Tuning a minibinder against an SRPBCC family protein

This site on an SRPBCC family protein poses a mixed chemical problem. Its loops offer acidic side chains and exposed backbone, while the neighbouring strands put leucines beside an arginine. A binder has to cover the nonpolar surface and replace the water it strips from the polar groups, all without crowding either. The structures and binding changes described here are computational predictions, not observations.

Target sequence: MSKAEASIQLRASADQVWQLIGGFDSLPDWLPAIPESHLSEGGRVRNLKTADGAVIVERLLQFSEAERRYSYSILQGPAPVRDYRATLSVSAEGSTTRVEWSGTFTPDGVSEAEAQQLFASIYRDGLAALKQTLGE

Starting binder, 69 residues: QRMSAEEFRDFYYALFRGSAIYEAARAGGSFTRADRLAMSPEEREELREYSRYLQRLFEIEQEEQRRAR

The two are predicted to dock like this:
Amino acid sequence: MSKAEASIQLRASADQVWQLIGGFDSLPDWLPAIPESHLSEGGRVRNLKTADGAVIVERLLQFSEAERRYSYSILQGPAPVRDYRATLSVSAEGSTTRVEWSGTFTPDGVSEAEAQQLFASIYRDGLAALKQTLGE
Amino acid sequence: QRMSAEEFRDFYYALFRGSAIYEAARAGGSFTRADRLAMSPEEREELREYSRYLQRLFEIEQEEQRRAR
């Protein structure tokens, strides 16, 4: 089982960051690469379209308001992996806030290094876009 | 004091009744990034509240299942 992760430090408070990114349907608010989202299955599934037109469908696995964390899996999408599970979390660290985005997966039709690089880049670029969205 | 999943659903549904954003989201409406940028700050917050309400409902249901064991 392969894994990838990225994190970023922000000046905004953990509550401010969580208000923006903690909603399962909120990716279009902070990720320009995912401009479309809607919920189905009572909010347990998000249906995404990427800026380049790909369709991604994801299922919520775990949500904790108190821990400012949620986990999800991919039901449908173009990524060359199986058994994908990811976690997005927001933690207060003194006067700053840490956001961590991580995933575990099995490469499918690509090398482990290729799959790890793909998701590390996705997470890193997404967190950079979050920082820009917050005006930092 | 904990609410059941049904009590929580009914409570928040009553609070959001009449909201155009909430009703559209509840009906499965899709809001693009362009749509969200065109919303007022209050409308954007309302949309995010709906998503979090559904996630809180999911969390409560998971807790109820654990306790029923």

The binder meets the target through a loop, helix 3 and a long stretch of helix 4. Each mutant is made from the running best and compared with it. Target residues are labelled as such; all others belong to the binder.

1. The predicted binding call for G28R/S30T/R33A/E61D is a loss. R33, in helix 3, lies against target P28, P32 and P35 and hydrogen bonds to the backbone there. Alanine keeps only a contact with target P35. In the loop, T30 loses serine's hydrogen bond to the target S37 backbone, and R28 finds no lasting partner. D61 preserves the salt bridge to target R44. Removing the long R33 side chain is a plausible cause, though it is not tested alone. The starting design remains the running best.

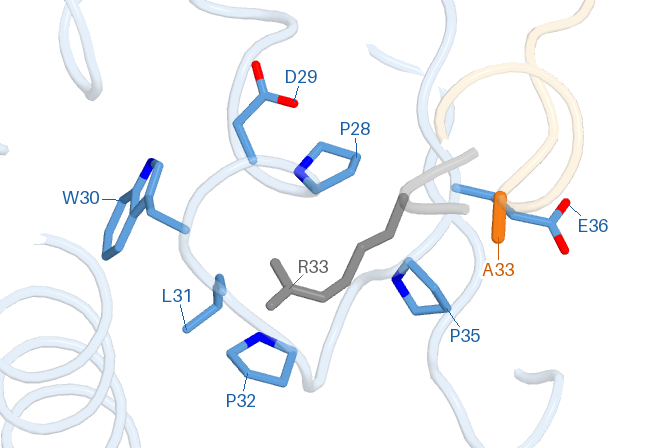
R33A near target P28, P32 and P35, with the old side chain gray, the new one orange and target residues blue. Throughout, dashed lines are the polar contacts of just the one model drawn; the text follows the consensus of the predictions, so the two can differ.

2. Once Q55G is introduced, the modelled interaction strengthens greatly. Q55, in helix 4, hydrogen bonds to the backbone of target G22 and F24 and contacts target G23 and F63. Glycine only grazes target L60 and F63, and nearby S51 also loses its hydrogen bonds to the target backbone. Lost contacts cannot themselves explain a gain. My inference is that space is tight here, and fitting glutamine in costs more than its bonds repay. This mutant becomes the running best.

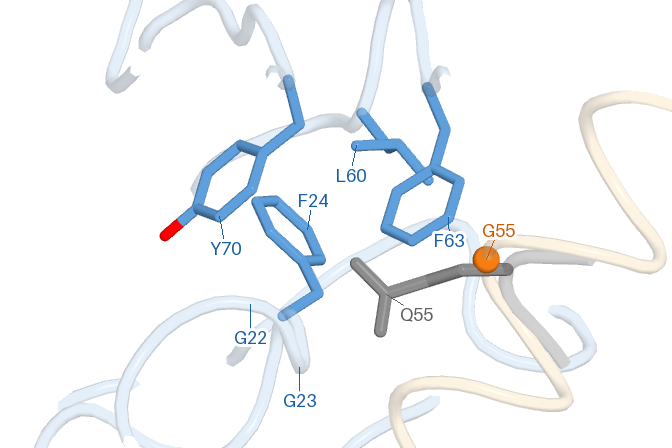
Q55G beside target G22, G23, F24, L60 and F63.

3. Taken as a set, E45N/S51G/R56E/E59H is predicted to favor binding. Along helix 4, N45 gains a hydrogen bond to target Q19, while G51 only brushes the loop that serine rested against. E56 adds a hydrogen bond to the target E65 backbone, which E59 used to bond, and H59 instead engages target F63 and its backbone. R48 and R52 also pick up contacts with target Q19. The helix may sit more comfortably, but no single mutation can take the credit. All four carry forward.

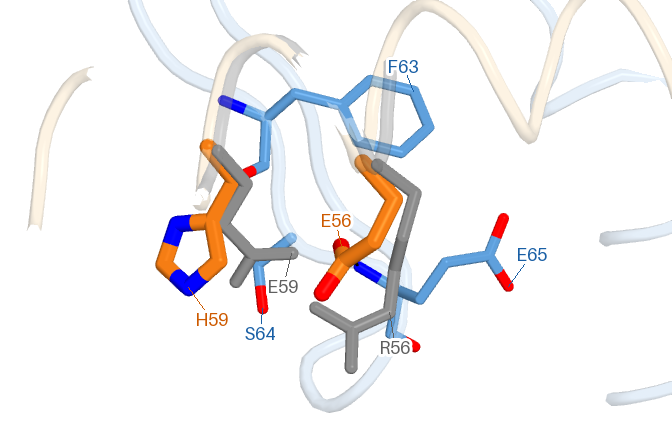
E59H and R56E beside target F63, S64 and E65.

4. For L54M/G55L/E56K/H59S, the computed call is a large loss. The binder can no longer be placed reliably, so there are no new contacts to read. The mutations replace E56 and H59, both hydrogen bonded to target backbone, and the lightly engaged L54. They also put a bulky leucine at position 55, where crowding is a reasonable but unproven suspect. None is kept.

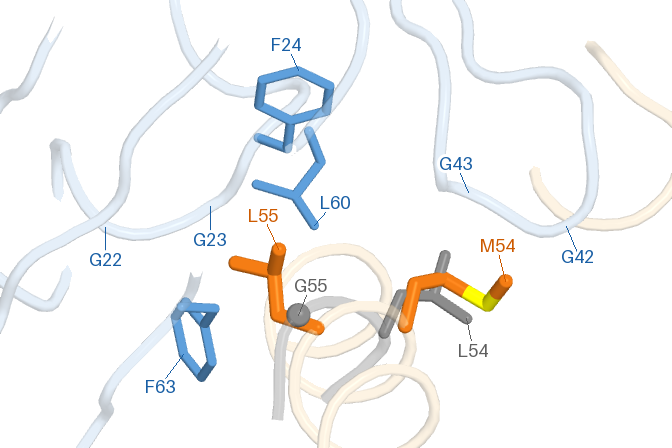
G55L and L54M near target G22, G23, G42, G43, L60 and F63.

5. With G29L/R36M/E56L/F58Y in place, the predicted interaction weakens sharply. Again no dependable bound arrangement emerges. In the running best, R36 on helix 3 forms salt bridges with target D25 and D29, which neutral methionine cannot reproduce. Leucine at 56 has no side chain group for hydrogen bonding, tyrosine at 58 adds a hydroxyl near target leucines, and replacing G29 restricts the loop. Any of these could contribute, and the running best stands.

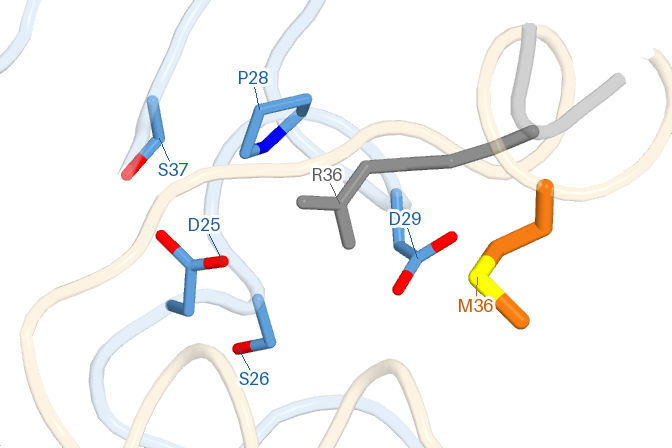
R36M, laid onto the earlier design's pose, near target D25, P28 and D29.

6. As a pair, E56F/F58N appears to disfavor binding in the model. F58 on helix 4 covers target R44, L60 and L61, whereas the smaller, polar asparagine reaches only the arginine. F56 finds target F63 but gives up the hydrogen bond to the target E65 backbone, and R48 and R52 lose contacts too. A new aromatic contact seemingly does not make up for these losses. The pair is dropped.

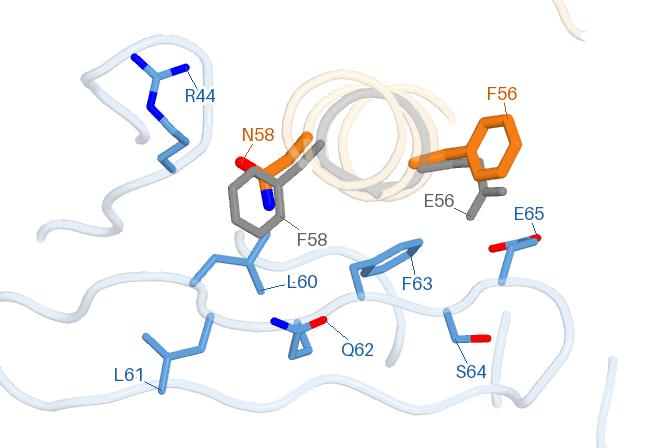
F58N and E56F near target R44, L60, L61, F63 and E65.

7. The predicted call for R2P/S30I is essentially no change. Position 2, at the N terminus, has no persistent target contact as either residue. In the loop, I30 exchanges serine's hydrogen bond to the target S37 backbone for contact with target H38, and R48 loses its bond to target Q19. This may be a roughly even trade of polar for nonpolar contact. The running best is unchanged.

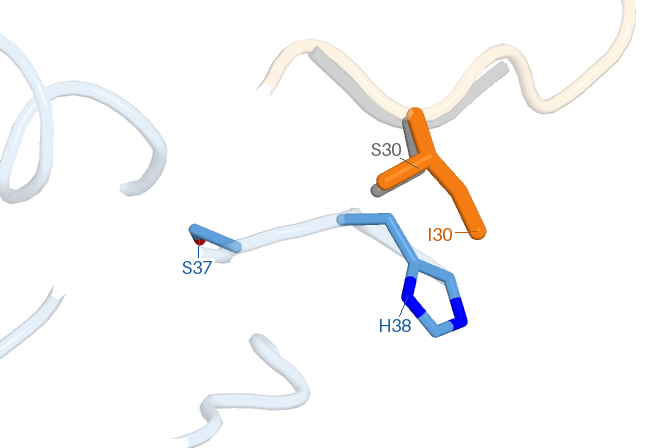
S30I beside target S37 and H38.

8. Once F58A is introduced, the computed interaction weakens. Alanine still touches target R44 but no longer reaches target L60 or L61, and R52 loses its packing against target E65. This single mutation isolates the phenyl ring, whose value probably lies in shielding those leucines from water. That also fits the asparagine result in mutant 6. F58 stays.

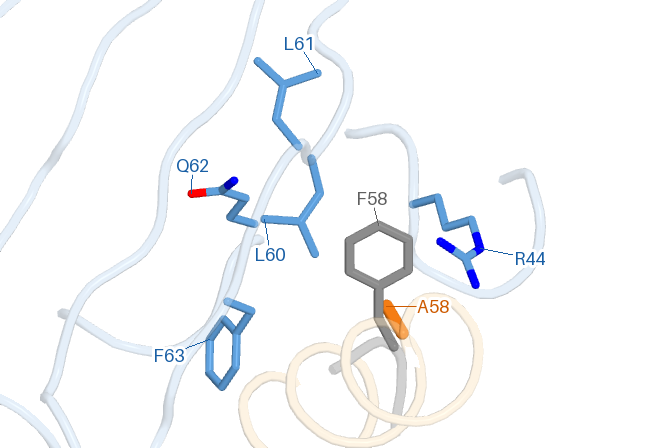
F58A facing target R44, L60 and L61.

9. Taken together, S30I/Q62E is predicted to be about binding-neutral. I30 again swaps target S37 for target H38. Late in helix 4, binder Q62 hydrogen bonds to the target L61 backbone, while glutamate instead forms a salt bridge with target R44. F58 gains contact with target Q62, and R48 loses its bond to target Q19. The new bridge may add little because binder E61 already pairs with that arginine. This mutant is not adopted.

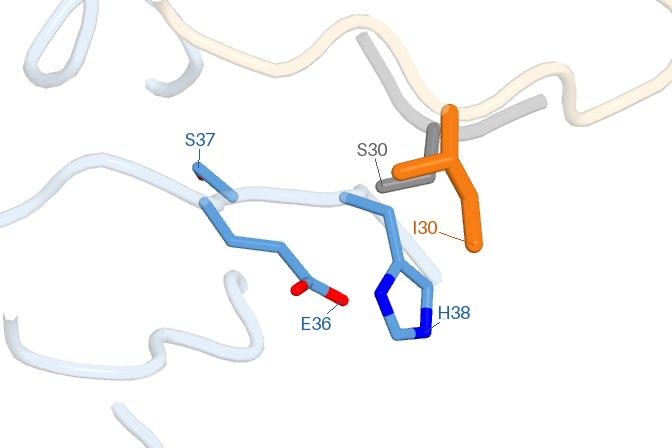
S30I next to target E36, S37 and H38.

10. The modelled call for S30N/R36M/L54V/E61L is a heavy loss. No trustworthy pose is found, so only the old contacts can guide us. R36M removes the charge facing target D25 and D29, and E61L removes the one facing target R44. Losing salt bridges on both helices could well unseat the binder, although the loop change and the β-branched valine in helix 4 may also matter. Nothing carries forward.

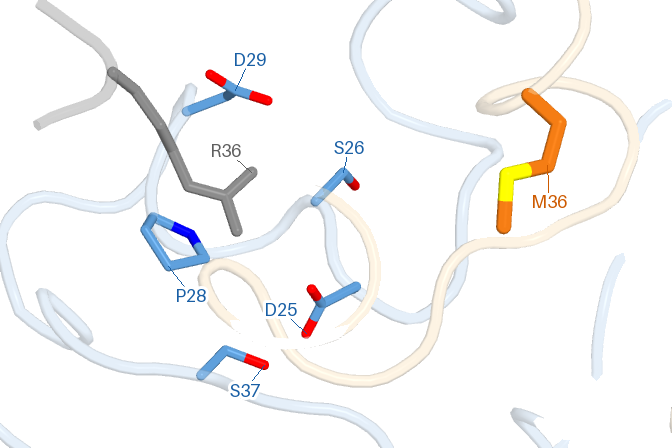
R36M, superimposed on the earlier design's pose, with target D25, S26, P28 and D29.

11. Once Y22V/S30I/G55A/H59E goes in, the predicted interaction weakens greatly. The contacts change surprisingly little. Position 22 in helix 2 stays off the target, I30 meets target H38, A55 rests against target F63, and E59 retains histidine's contacts with that same residue. R36 and R48 rearrange around target D29 and Q19. Even a methyl at 55 might displace the helix, or Y22V might disturb the fold, but the contacts do not settle it. The running best holds.

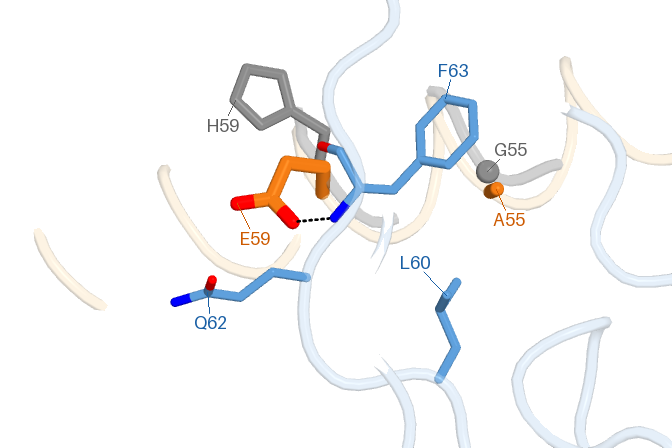
H59E and G55A near target L60, Q62 and F63.

12. As a group, N45E/G51D/Y53F/H59E is computed to disfavor binding. D51 gains hydrogen bonds to the backbone of target F24, D25 and S26, but position 45 and R48 lose theirs to target Q19. E59 shifts its hydrogen bond to the target E65 backbone, and E56 now sits near that residue's negative charge. Position 53 stays out of the interface. Adding carboxylates against an acidic surface probably costs more than the new bonds return. These mutations are discarded.

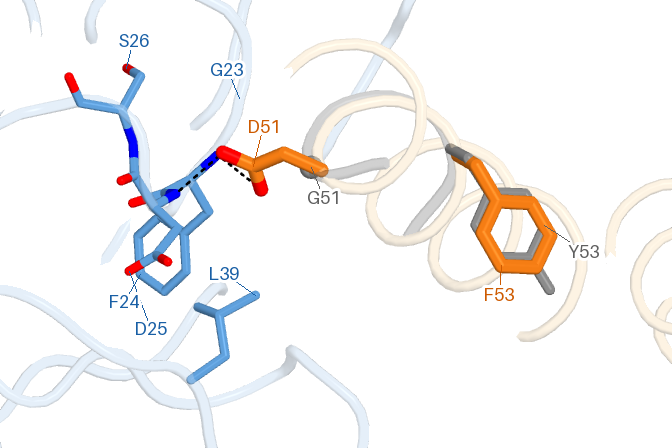
G51D and Y53F with target G23, F24, D25 and S26.

13. For R17A, the predicted call is no appreciable change. Neither arginine nor alanine at this loop position holds a contact with the target, so the side chain appears dispensable for the interface. The running best keeps R17.

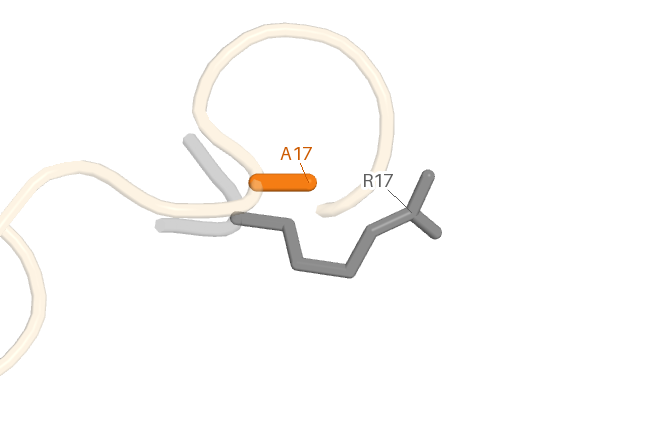
R17A, with no target residue close enough to draw.

14. With G55N/H59E introduced, the modelled interaction becomes much weaker. N55 recovers the hydrogen bonds to the target G22 and F24 backbone that the original glutamine made. E59 bonds to the target E65 backbone, E56 again lies near that like charge, and R48 loses its hold on target Q19. The two mutations cannot be separated, but the result fits mutant 2: an amide at 55 can make attractive bonds and still seem to be in the way. Neither is kept.

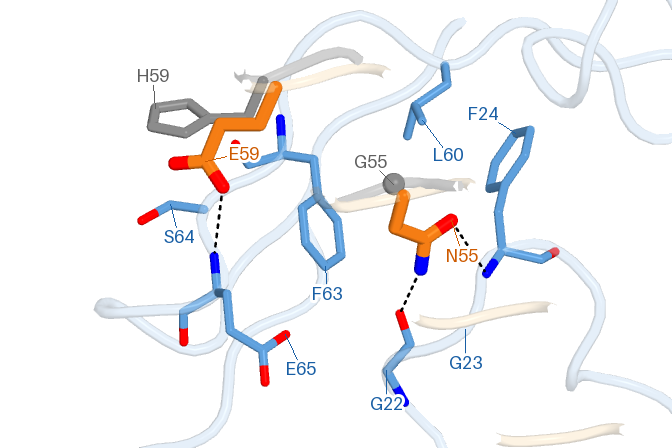
G55N and H59E near target G22, F24, F63 and E65.

15. Taken as a pair, F16A/S30I is predicted to favor binding. I30 makes its familiar exchange of the target S37 hydrogen bond for contact with target H38. Position 16, in helix 1, has no sustained target contact before or after. Since S30I gives no net gain in mutants 7 and 9, an indirect effect of F16A is possible, but neither mutation is tested alone and the contacts do not explain the improvement. Both carry forward.

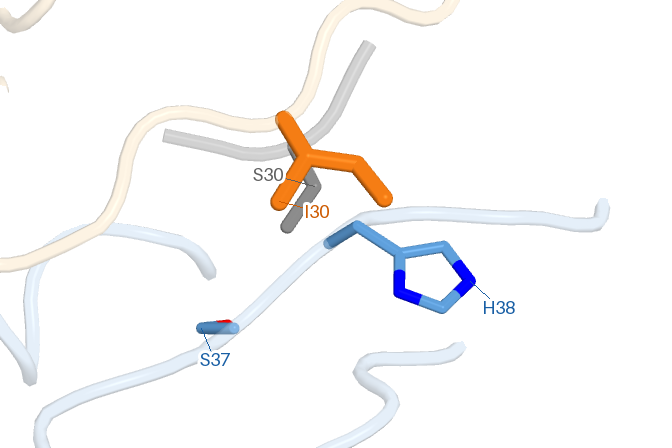
S30I alongside target S37 and H38.

16. The computed call for G55T is a large loss. Glycine sits just within reach of target L60 and F63, and with threonine the binder has no reliable placement. A β-branched side chain adds bulk right beside the helix backbone. As a single mutation, this supports the inference that position 55 needs clearance, consistent with the glutamine, leucine, alanine and asparagine variants. G55 stays.

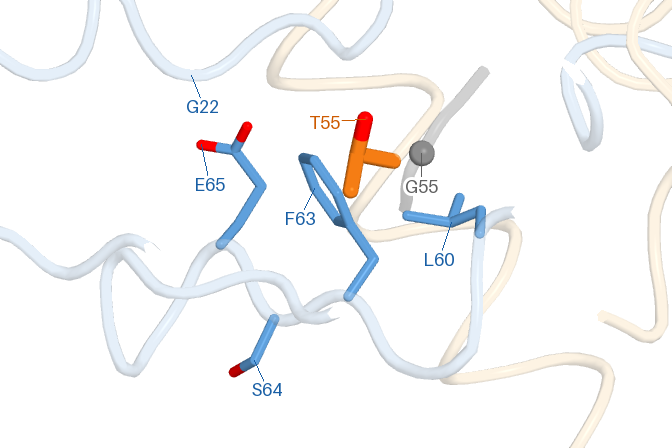
G55T, laid onto the earlier design's pose, near target G22, L60 and F63.

The best design overall is mutant 15, which carries F16A/S30I/E45N/S51G/Q55G/R56E/E59H relative to the start. It is predicted to bind far better than the starting design, and its interface is modelled with confidence.

Final sequence: QRMSAEEFRDFYYALARGSAIYEAARAGGIFTRADRLAMSPEERNELREYGRYLGELFHIEQEEQRRAR

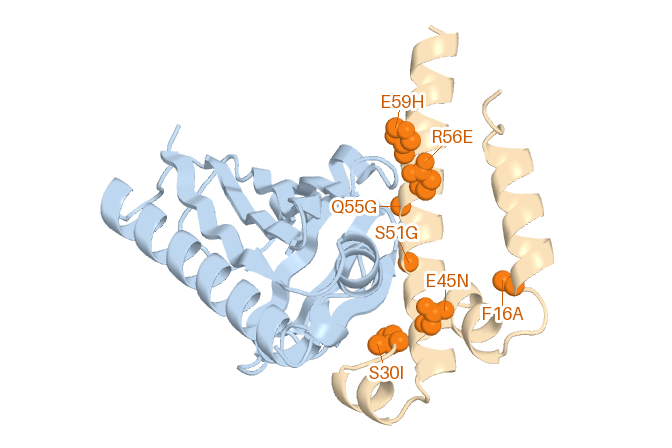
The final complex, with the target pale blue, the binder pale orange and side chains that differ from the start as orange spheres.

So what does this target want? The predictions most clearly favor glycine at 55, where helix 4 passes target L60 and F63, and phenylalanine at 58 over target L60 and L61. With less certainty, because the evidence comes from combined mutations, they favor R33 against the target's prolines, R36 against target D25 and D29, and an acid at 61 facing target R44.

In the favored model, N45, R48 and R52 gather around target Q19, with the arginines also bridging to target D29 and E65. Polar E56, H59 and Q62 bond to target backbone, position 51 stays small, and I30 leans on target H38. The predictions argue against a side chain at 55, a small residue at 58, stripping out the salt bridges, or adding acids together at 45, 51 and 59, even when the change brings new hydrogen bonds.